# Editing a minibinder against an M16 family metallopeptidase

The target was an M16 family metallopeptidase from Bacillales.

Target sequence: MVPQFYPGIEQRVKPTEQAHFCLSLPGLAIHDPHIYDLTLLNSIVGGSMSSRLFQDIREEHGLAYSVYSYHLAYEDFGTFGIYAGTGLNQTNRVYELILNILRDVRENGVTKKELNKAKEQLKGSFTLSMESTTNRMSRLGKNELMLGKHPSLDEVVEKIDSIQLDDVVQLAERLFSGPLSFALISPHDDVPEAFRSDPNV

Starting binder sequence: MSRRELLKAIIERYYRAFGPDFTPFDIIDFVGFYLGPGYTNPGDPSPEDLREWIEELRELLEEVENPRIRELIRRAIEILERRIRR

Folding the sequences together gives this model.
Amino acid sequence: MVPQFYPGIEQRVKPTEQAHFCLSLPGLAIHDPHIYDLTLLNSIVGGSMSSRLFQDIREEHGLAYSVYSYHLAYEDFGTFGIYAGTGLNQTNRVYELILNILRDVRENGVTKKELNKAKEQLKGSFTLSMESTTNRMSRLGKNELMLGKHPSLDEVVEKIDSIQLDDVVQLAERLFSGPLSFALISPHDDVPEAFRSDPNV
Amino acid sequence: MSRRELLKAIIERYYRAFGPDFTPFDIIDFVGFYLGPGYTNPGDPSPEDLREWIEELRELLEEVENPRIRELIRRAIEILERRIRR
Repeated sequence: MVPQFYPGIEQRVKPTEQAHFCLSLPGLAIHDPHIYDLTLLNSIVGGSMSSRLFQDIREEHGLAYSVYSYHLAYEDFGTFGIYAGTGLNQTNRVYELILNILRDVRENGVTKKELNKAKEQLKGSFTLSMESTTNRMSRLGKNELMLGKHPSLDEVVEKIDSIQLDDVVQLAERLFSGPLSFALISPHDDVPEAFRSDPNV
Repeated sequence: MSRRELLKAIIERYYRAFGPDFTPFDIIDFVGFYLGPGYTNPGDPSPEDLREWIEELRELLEEVENPRIRELIRRAIEILERRIRR
């Protein structure tokens, strides 16, 4: 069953010093065969300090205090999200920059350099996570449960290494299309005008 | 192998693969994965996280010999220090 995503808006007026907003898009369920493709795409888009969102919006334009992407994967559906914390008058501009990045990835893809970097980061993260019981395995959690429940490092590495540029590009073309869900916390109505007029990637 | 030795090995391997395209932000990403809450990092570390990452990078400088990697580590530290000041 293909997950369905319905656009929407949720806004809460609160006396904050920043506007906080999230964009939500469809993602992948936890067992989807392309789940690692999405993890790599997320890393390239906004899941790292070298990502496009961070570099363009935080480093180049200085328009957000915080900006990143994430994906959540559950048994039967998933989401891809983008968070931004901005100045109160900057939500529309930051929103438009985010959309420009999503559209650029959808239309022009990612580079081999970006993909290879994301692969090395993900493999390194798994390697570091698996080295140590200080990886916050539950204090009284059974070592057997951790070791027996996770794929081996070699299996993860092989799956990551097998991902081709086209796999990631095709995923971006599929996921970065269509309507968005938007959530905002701000002292004012700071919903981006661009979202109200066209709530689509 | 200690976590620092592994981080060093990963950074040195990646530098060999990408040379001039390897940036201080790549180093920050690796140390964030190393010290973060797991294998993913949402990219919004606290000031306390940033201080811990800086200290790890300072210790890594004692072990890295390649002068270009050392320079990238120093620049990564400067970036993190500016971020603490907001």

All structures and binding changes described here were computational predictions, not experimental observations.

## Trial 1: L6->Q

The binder was changed by L6->Q, with no net effect on predicted binding relative to the baseline (the best design so far, here the starting sequence). In the binder's first helix, L6 had rested against target T127, L128 and E131. Glutamine exchanged that packing for a hydrogen bond to E131, while binder F25 lost contact with target F54. The polar bond may have roughly repaid the lost packing. The edit was not kept.

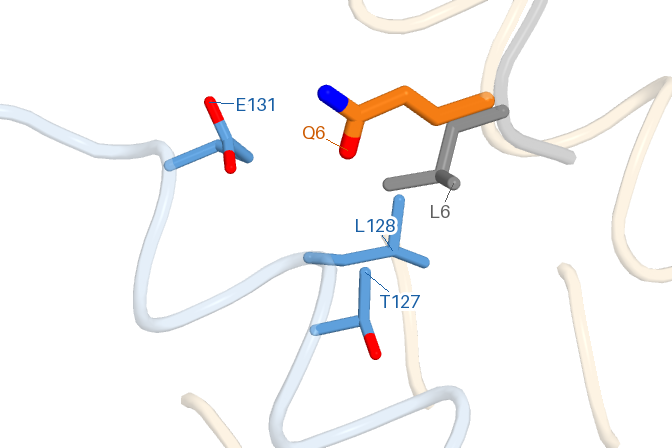
L6->Q beside target T127, L128 and E131, with the old side chain in gray, the new one in orange and target residues in blue. Throughout, dashed lines are the polar contacts of just the one model drawn; the text follows the consensus of the predictions, so the two can differ.

## Trial 2: F25->Y and G43->A

Predicted affinity following F25->Y and G43->A turned out higher. In the binder's second helix, F25 had lain against target M49, S50, F54, Q55 and E59. Tyrosine kept that packing except at F54 and added a hydrogen bond to E59, whose carboxylate suits a hydroxyl partner. In a binder loop, G43 had only grazed target Y68, whereas alanine packed against target S48.

The pose also shifted, and the salt bridge to target K113 passed from binder D21 to D26. Either edit could have supplied the gain, and both entered the baseline.

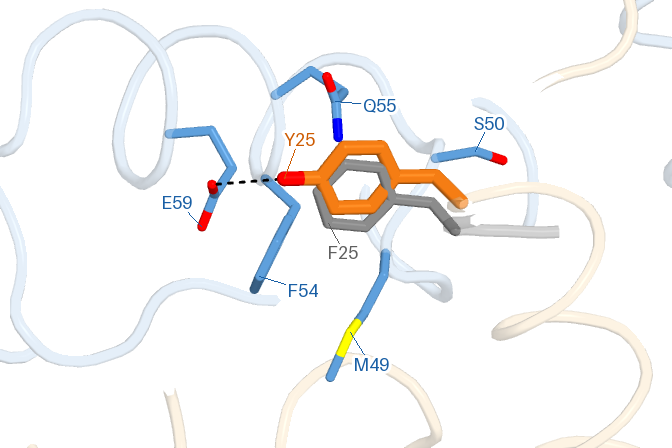
F25->Y among target M49, S50, F54, Q55 and E59.

## Trial 3: F18->E and F30->Q

F18->E and F30->Q rendered the binder less potent than the baseline in predicted binding. Binder F18, in the first helix, had contacted target K113, and glutamate lay against target K117 instead. Binder F30, in the second helix, had packed against target K117 and Q121, whereas glutamine hydrogen-bonded to the Q121 backbone. Binder D21 and D26 also lost their polar bonds to target K113.

Aromatic rings can cover the carbon-rich stems of lysine and glutamine, so losing that cover plausibly outweighed new packing by binder L6 and I10. Both edits were dropped.

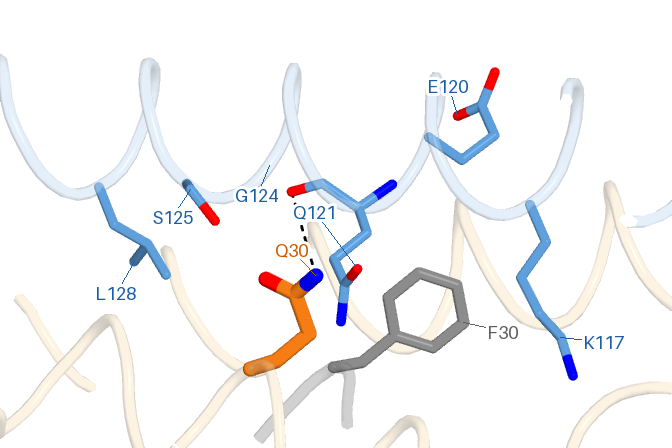
F30->Q with target K117, E120, Q121, G124, S125 and L128.

## Trial 4: R83->K and R86->L

Incorporating R83->K and R86->L did not appreciably alter computed affinity. In the binder's fourth helix, R83 had touched target F54 while sitting near the like-charged target R58. Lysine packed against target M49 instead, but left a positive charge beside R58, so any repulsion probably remained. At the binder's terminus, neither R86 nor leucine made a stable contact. The baseline stood.

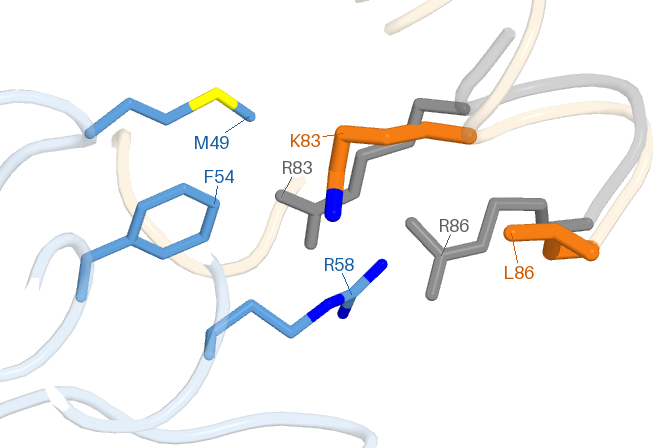
R83->K and R86->L, shown with target M49, F54 and R58.

## Trial 5: R3->L, L6->R, F33->L and R83->L

The variant carrying R3->L, L6->R, F33->L and R83->L was predicted to associate with the target more readily than the baseline. In the binder's first helix, position 3 loosened its contact with target L128, and position 6 traded packing on L128 for a salt bridge to target E131. In the second helix, position 33 moved from target Q121 to G124 and S125, small residues that allow a close approach.

Binder L83 packed against both target M49 and F54, giving them a nonpolar partner and removing a like charge near target R58. Binder R82 also gained a salt bridge to target E59. The individual contributions could not be separated, and all four edits were carried forward.

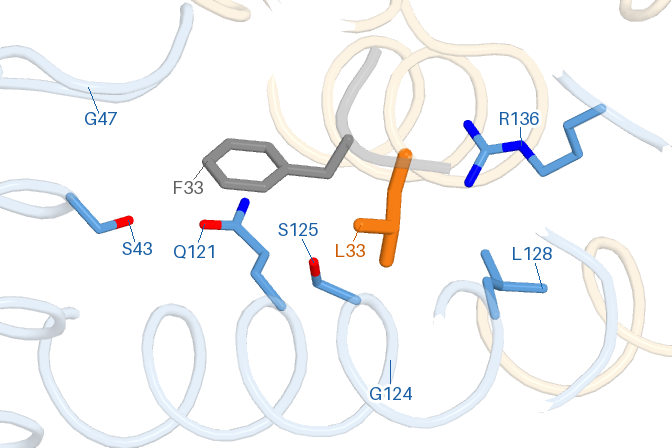
F33->L with nearby target residues, including Q121, G124, S125 and L128.

## Trial 6: A17->I

The binder received A17->I, and modelled binding stayed about the same. Neither side chain at this first-helix position held a contact with the target, so the added bulk apparently had nothing to cover there. Elsewhere, binder F18 reached target N116 and binder D26 hydrogen-bonded to target S50, without evident benefit. Alanine was retained.

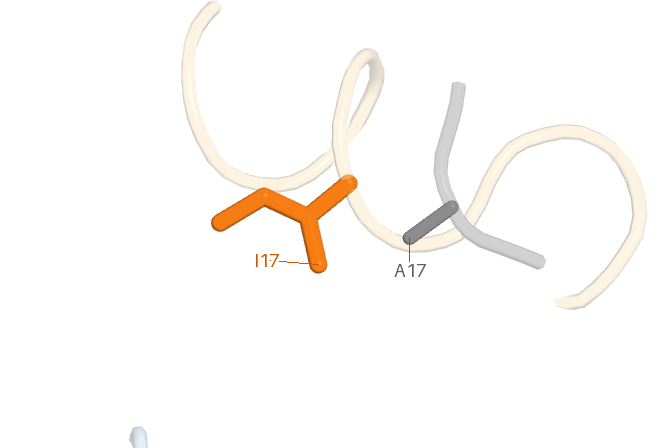
A17->I, with no target residue near enough to be drawn.

## Trial 7: R6->N, D26->Q, D29->I and N41->Y

Computed affinity after R6->N, D26->Q, D29->I and N41->Y came out far lower. The variant could not be placed reliably on the target, leaving only the old contacts to interpret. Binder R6 and D26 had formed salt bridges with target E131 and K117, respectively. Binder loop residue N41 had packed against target Y68 and hydrogen-bonded to the backbone of target S69.

In the second helix, binder D29 had hydrogen-bonded to the backbone of target M49 and S50 and to the S50 side chain. Isoleucine cannot make those bonds, which made D29->I a strong but unproven suspect. None of the edits was kept.

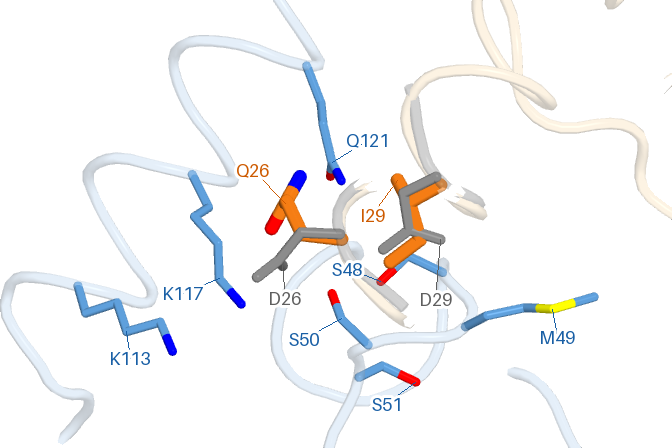
D29->I and D26->Q, laid onto the earlier design's pose, near target S48, M49, S50, K117 and Q121.

## Trial 8: R6->E and Y25->D

R6->E and Y25->D left the binder far less potent in predicted binding, and no trustworthy pose emerged. Binder R6 had paired with target E131, while binder Y25 had covered the patch around target M49 and F54 and hydrogen-bonded to target E59. Each edit put an acid where the old partner was acidic. Repulsion and the loss of the ring were both plausible causes, and the pair was discarded.

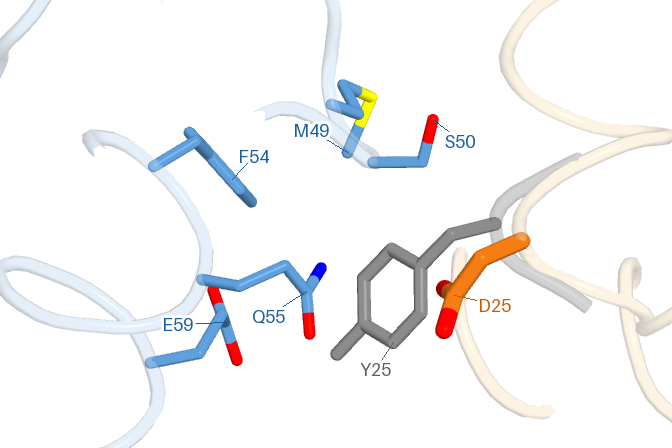
Y25->D with target M49, S50, F54, Q55 and E59.

## Trial 9: R6->I, R13->Y, Y25->F and L50->K

Introducing R6->I, R13->Y, Y25->F and L50->K reduced predicted affinity. The binder's first helix lost its salt bridges from R6 to target E131 and from R13 to target E120, with little contact in their place. Binder F25 preserved the ring's packing but lacked the hydrogen bond to target E59. In the third helix, binder L50 had only brushed target M49, and lysine found no lasting partner.

The lost bonds to target glutamates offered a likely explanation, though no single edit could be blamed. The baseline was unchanged.

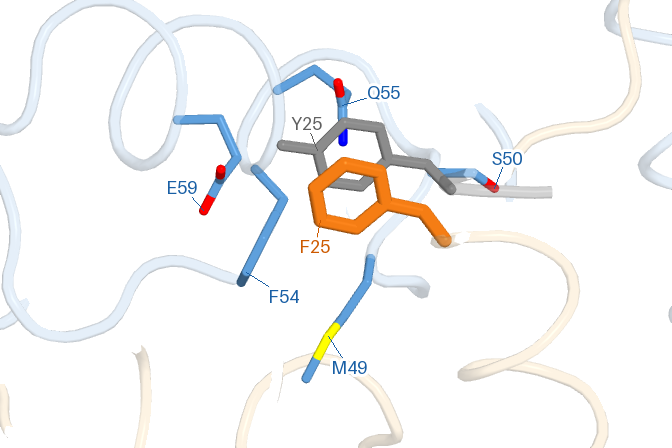
Y25->F beside target M49, S50, F54, Q55 and E59.

## Trial 10: R6->K, F22->R, I28->Y and L33->M

With R6->K, F22->R, I28->Y and L33->M, the binder was expected to associate far less readily, and its pose was uncertain. In the baseline, binder R6 had bridged to target E131, and binder loop residue F22 had made no stable target contact. On the second helix, binder I28 had rested on target M49, and binder L33 on target G124 and S125.

Bulkier or longer side chains may have crowded these contacts, or F22->R may have disturbed the binder's own fold. The cause stayed unresolved, and the edits were dropped.

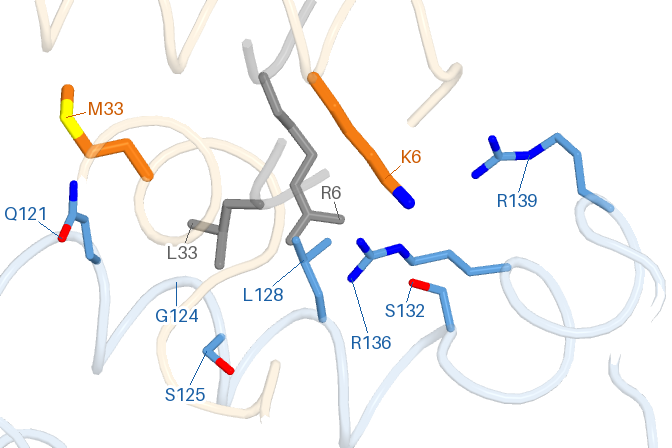
L33->M and R6->K, laid onto the earlier design's pose, with target residues including Q121, G124, S125 and L128.

## Trial 11: D21->W and G32->D

The binder was altered by D21->W and G32->D, and what followed was impaired predicted binding. At binder loop position 21, tryptophan kept a backbone hydrogen bond to target K113 but lost the packing against it. Position 32, in the second helix, had no persistent target contact before or after.

Binder D26 and D29 actually gained salt bridges, to target K113 and K117 respectively, so the contacts explained the decline poorly. Neither edit was retained.

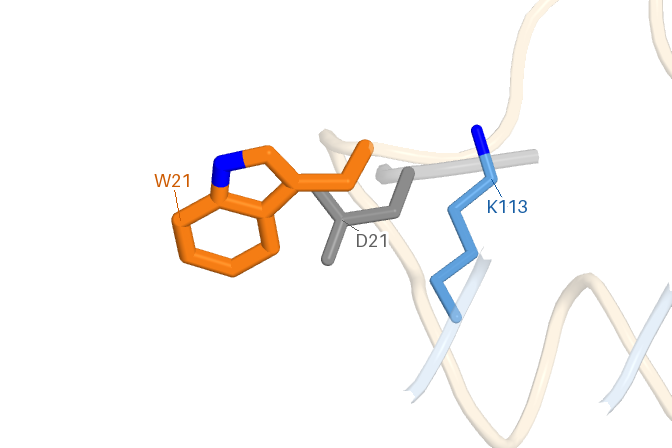
D21->W beside target K113.

## Trial 12: Y14->N

Modelled affinity following Y14->N proved higher. Both tyrosine and the smaller asparagine packed from the binder's first helix against target E120. Elsewhere, binder F18 gained contact with target N116, binder D26 hydrogen-bonded to target S50, and binder Y25 lost its packing on S50.

The same new contacts had appeared in trial 6 without benefit, so they did not account for the result. The gain nevertheless belonged to this single edit, which joined the baseline.

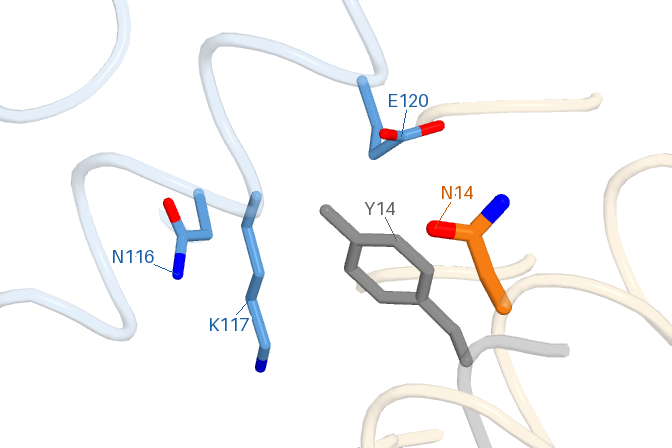
Y14->N with target N116, K117 and E120.

## Trial 13: R6->N and R86->N

R6->N and R86->N left the binder about as potent as the baseline in predicted binding. Binder N6 lost the salt bridge to target E131 and only skimmed that residue and L128. Binder R86 had by now formed a salt bridge with target E59 and a hydrogen bond to the backbone of target R58, close to that residue's positive charge. Asparagine barely reached target R58 and Y65.

Both bridges appeared dispensable, although relief of repulsion may have masked a cost. This also suggested that R6->N alone had not caused the large loss in trial 7. The arginines stayed.

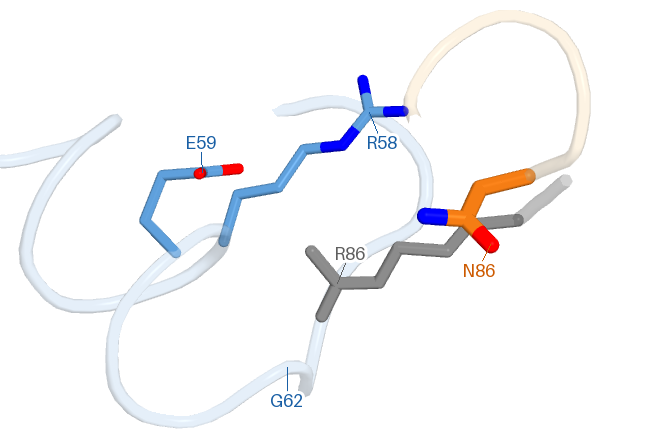
R86->N near target R58, E59 and G62.

## Trial 14: T40->E

Incorporating T40->E made little difference to predicted affinity. Neither threonine nor glutamate at this binder loop position engaged the target steadily, so the new charge seemingly had no partner. The edit was not adopted.

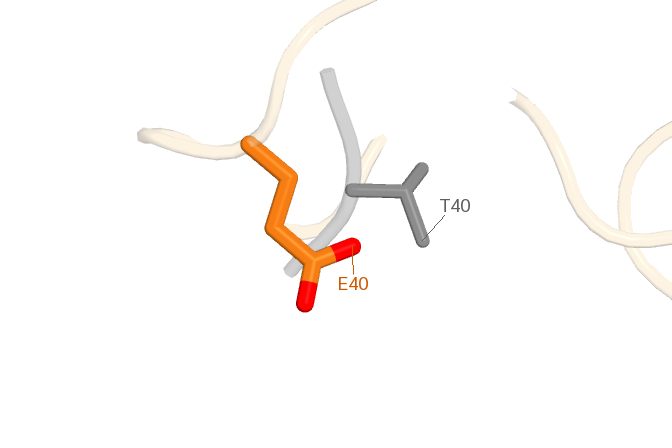
T40->E, with the old binder laid onto the new pose and no target residue close enough to be drawn.

## Trial 15: A43->Y and L83->M

The A43->Y and L83->M variant was computed to associate less readily than the baseline. Binder A43 had fitted against target S48, but tyrosine only grazed target M49 and Y68. In the same loop, binder N41 lost its hydrogen bond to the backbone of target S69. Binder M83 kept leucine's contact with target M49 but lost target F54.

The large ring may have displaced the loop, or methionine may have fitted its patch less well. Added packing by binder Y25 and P42 evidently did not compensate, and both edits were set aside.

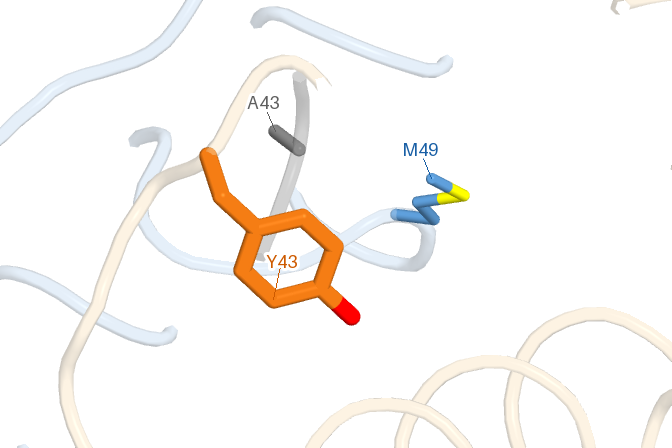
A43->Y near target M49, with the old binder laid onto the new pose.

## Trial 16: I27->V

The binder was changed by I27->V, with no net consequence for computed binding. Neither residue at this second-helix position held a target contact, and the shorter side chain seemed tolerated. Binder Y25 regained packing on target S50, while binder D26 lost its hydrogen bond to it. Isoleucine remained in the baseline.

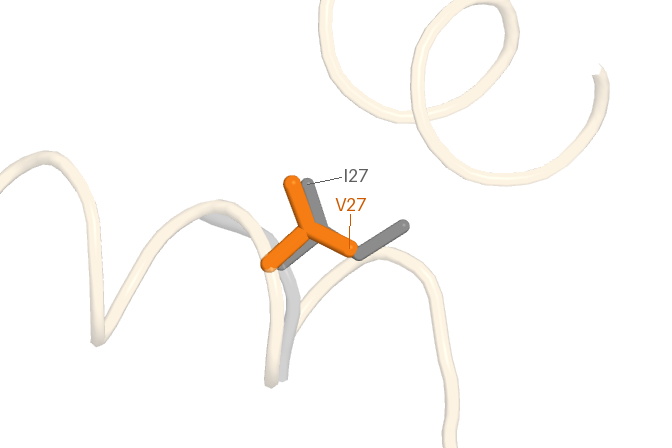
I27->V, with no target residue within drawing range.

## Trial 17: P42->A

Predicted affinity after P42->A was essentially unchanged. Both residues at this binder loop position lightly touched target G47 and M49, suggesting that the proline ring contributed little. As in trial 16, target S50 gained packing from binder Y25 and lost its bond to binder D26. The edit was not carried forward.

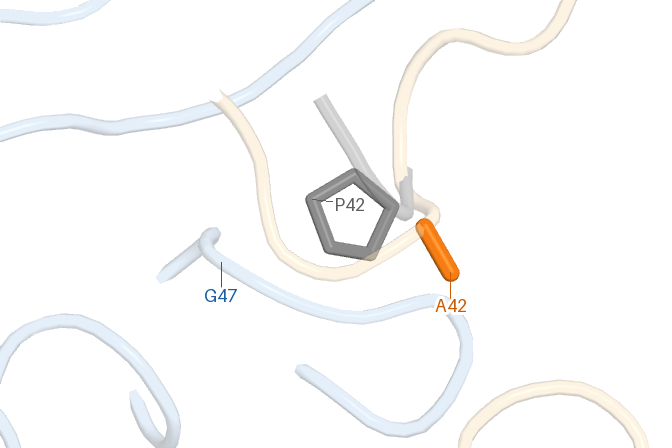
P42->A beside target G47.

## Trial 18: D44->A

D44->A left the binder about equally potent in modelled binding. Binder loop residue D44 had hydrogen-bonded to target S66 and packed against target Y68, and alanine kept only the packing. The bond may have been worth little because water can satisfy such polar groups too. The baseline was kept.

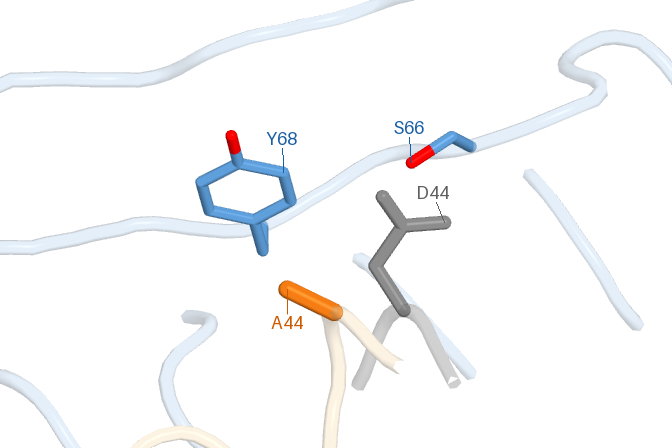
D44->A with target S66 and Y68.

## The final design

The best design came from trial 12 and was predicted to bind far better than the start, with a confidently modelled interface. It carried R3->L, L6->R, Y14->N, F25->Y, F33->L, G43->A and R83->L.

Final binder sequence: MSLRERLKAIIERNYRAFGPDFTPYDIIDFVGLYLGPGYTNPADPSPEDLREWIEELRELLEEVENPRIRELIRRAIEILERLIRR

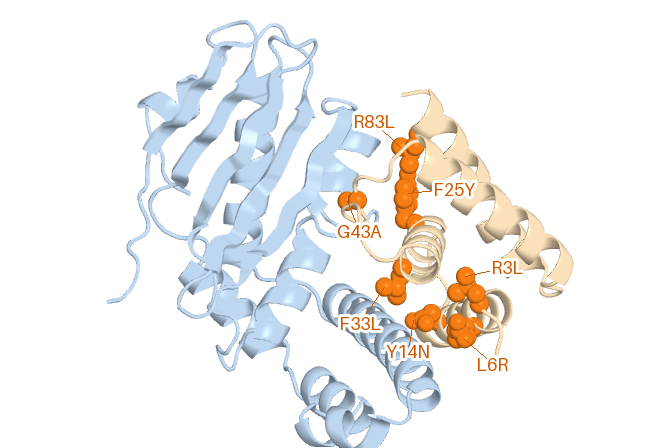
The whole final complex, with the target in pale blue, the binder in pale orange and side chains that differ from the start as orange spheres.

## What the predictions favored for this target

The modelled interface centered on the target's S48, M49 and S50 loop and nearby F54 and E59. The favored binder offered that loop a hydrogen-bond acceptor at D29 and surrounded target M49 with nonpolar I28, P45 and L83. At binder position 25, tyrosine combined ring packing with a hydroxyl for target E59. In the binder loop, small A43 fitted against target S48, and N41 bonded to the backbone of target S69.

Along the target helix running from K113 to E131, the predictions favored aromatic binder F18 and F30, with binder L33 against target G124 and S125. Complementary charges accompanied them: binder D21 and D26 faced target K113 and K117, and binder R13 faced target E120. These preferences rested on contacts and grouped edits. Only asparagine at binder position 14 was isolated as a gain, for an unclear reason.

The poorer predictions argued against removing the binder's central aspartates, placing acids opposite target glutamates, exchanging interface rings for polar side chains, or adding bulk at binder positions 28 and 43. By contrast, the salt bridges from binder R6 and R86 and the hydrogen bond from binder D44 appeared optional, and the edits tried at binder positions 17, 27, 40 and 42 made little difference to predicted binding.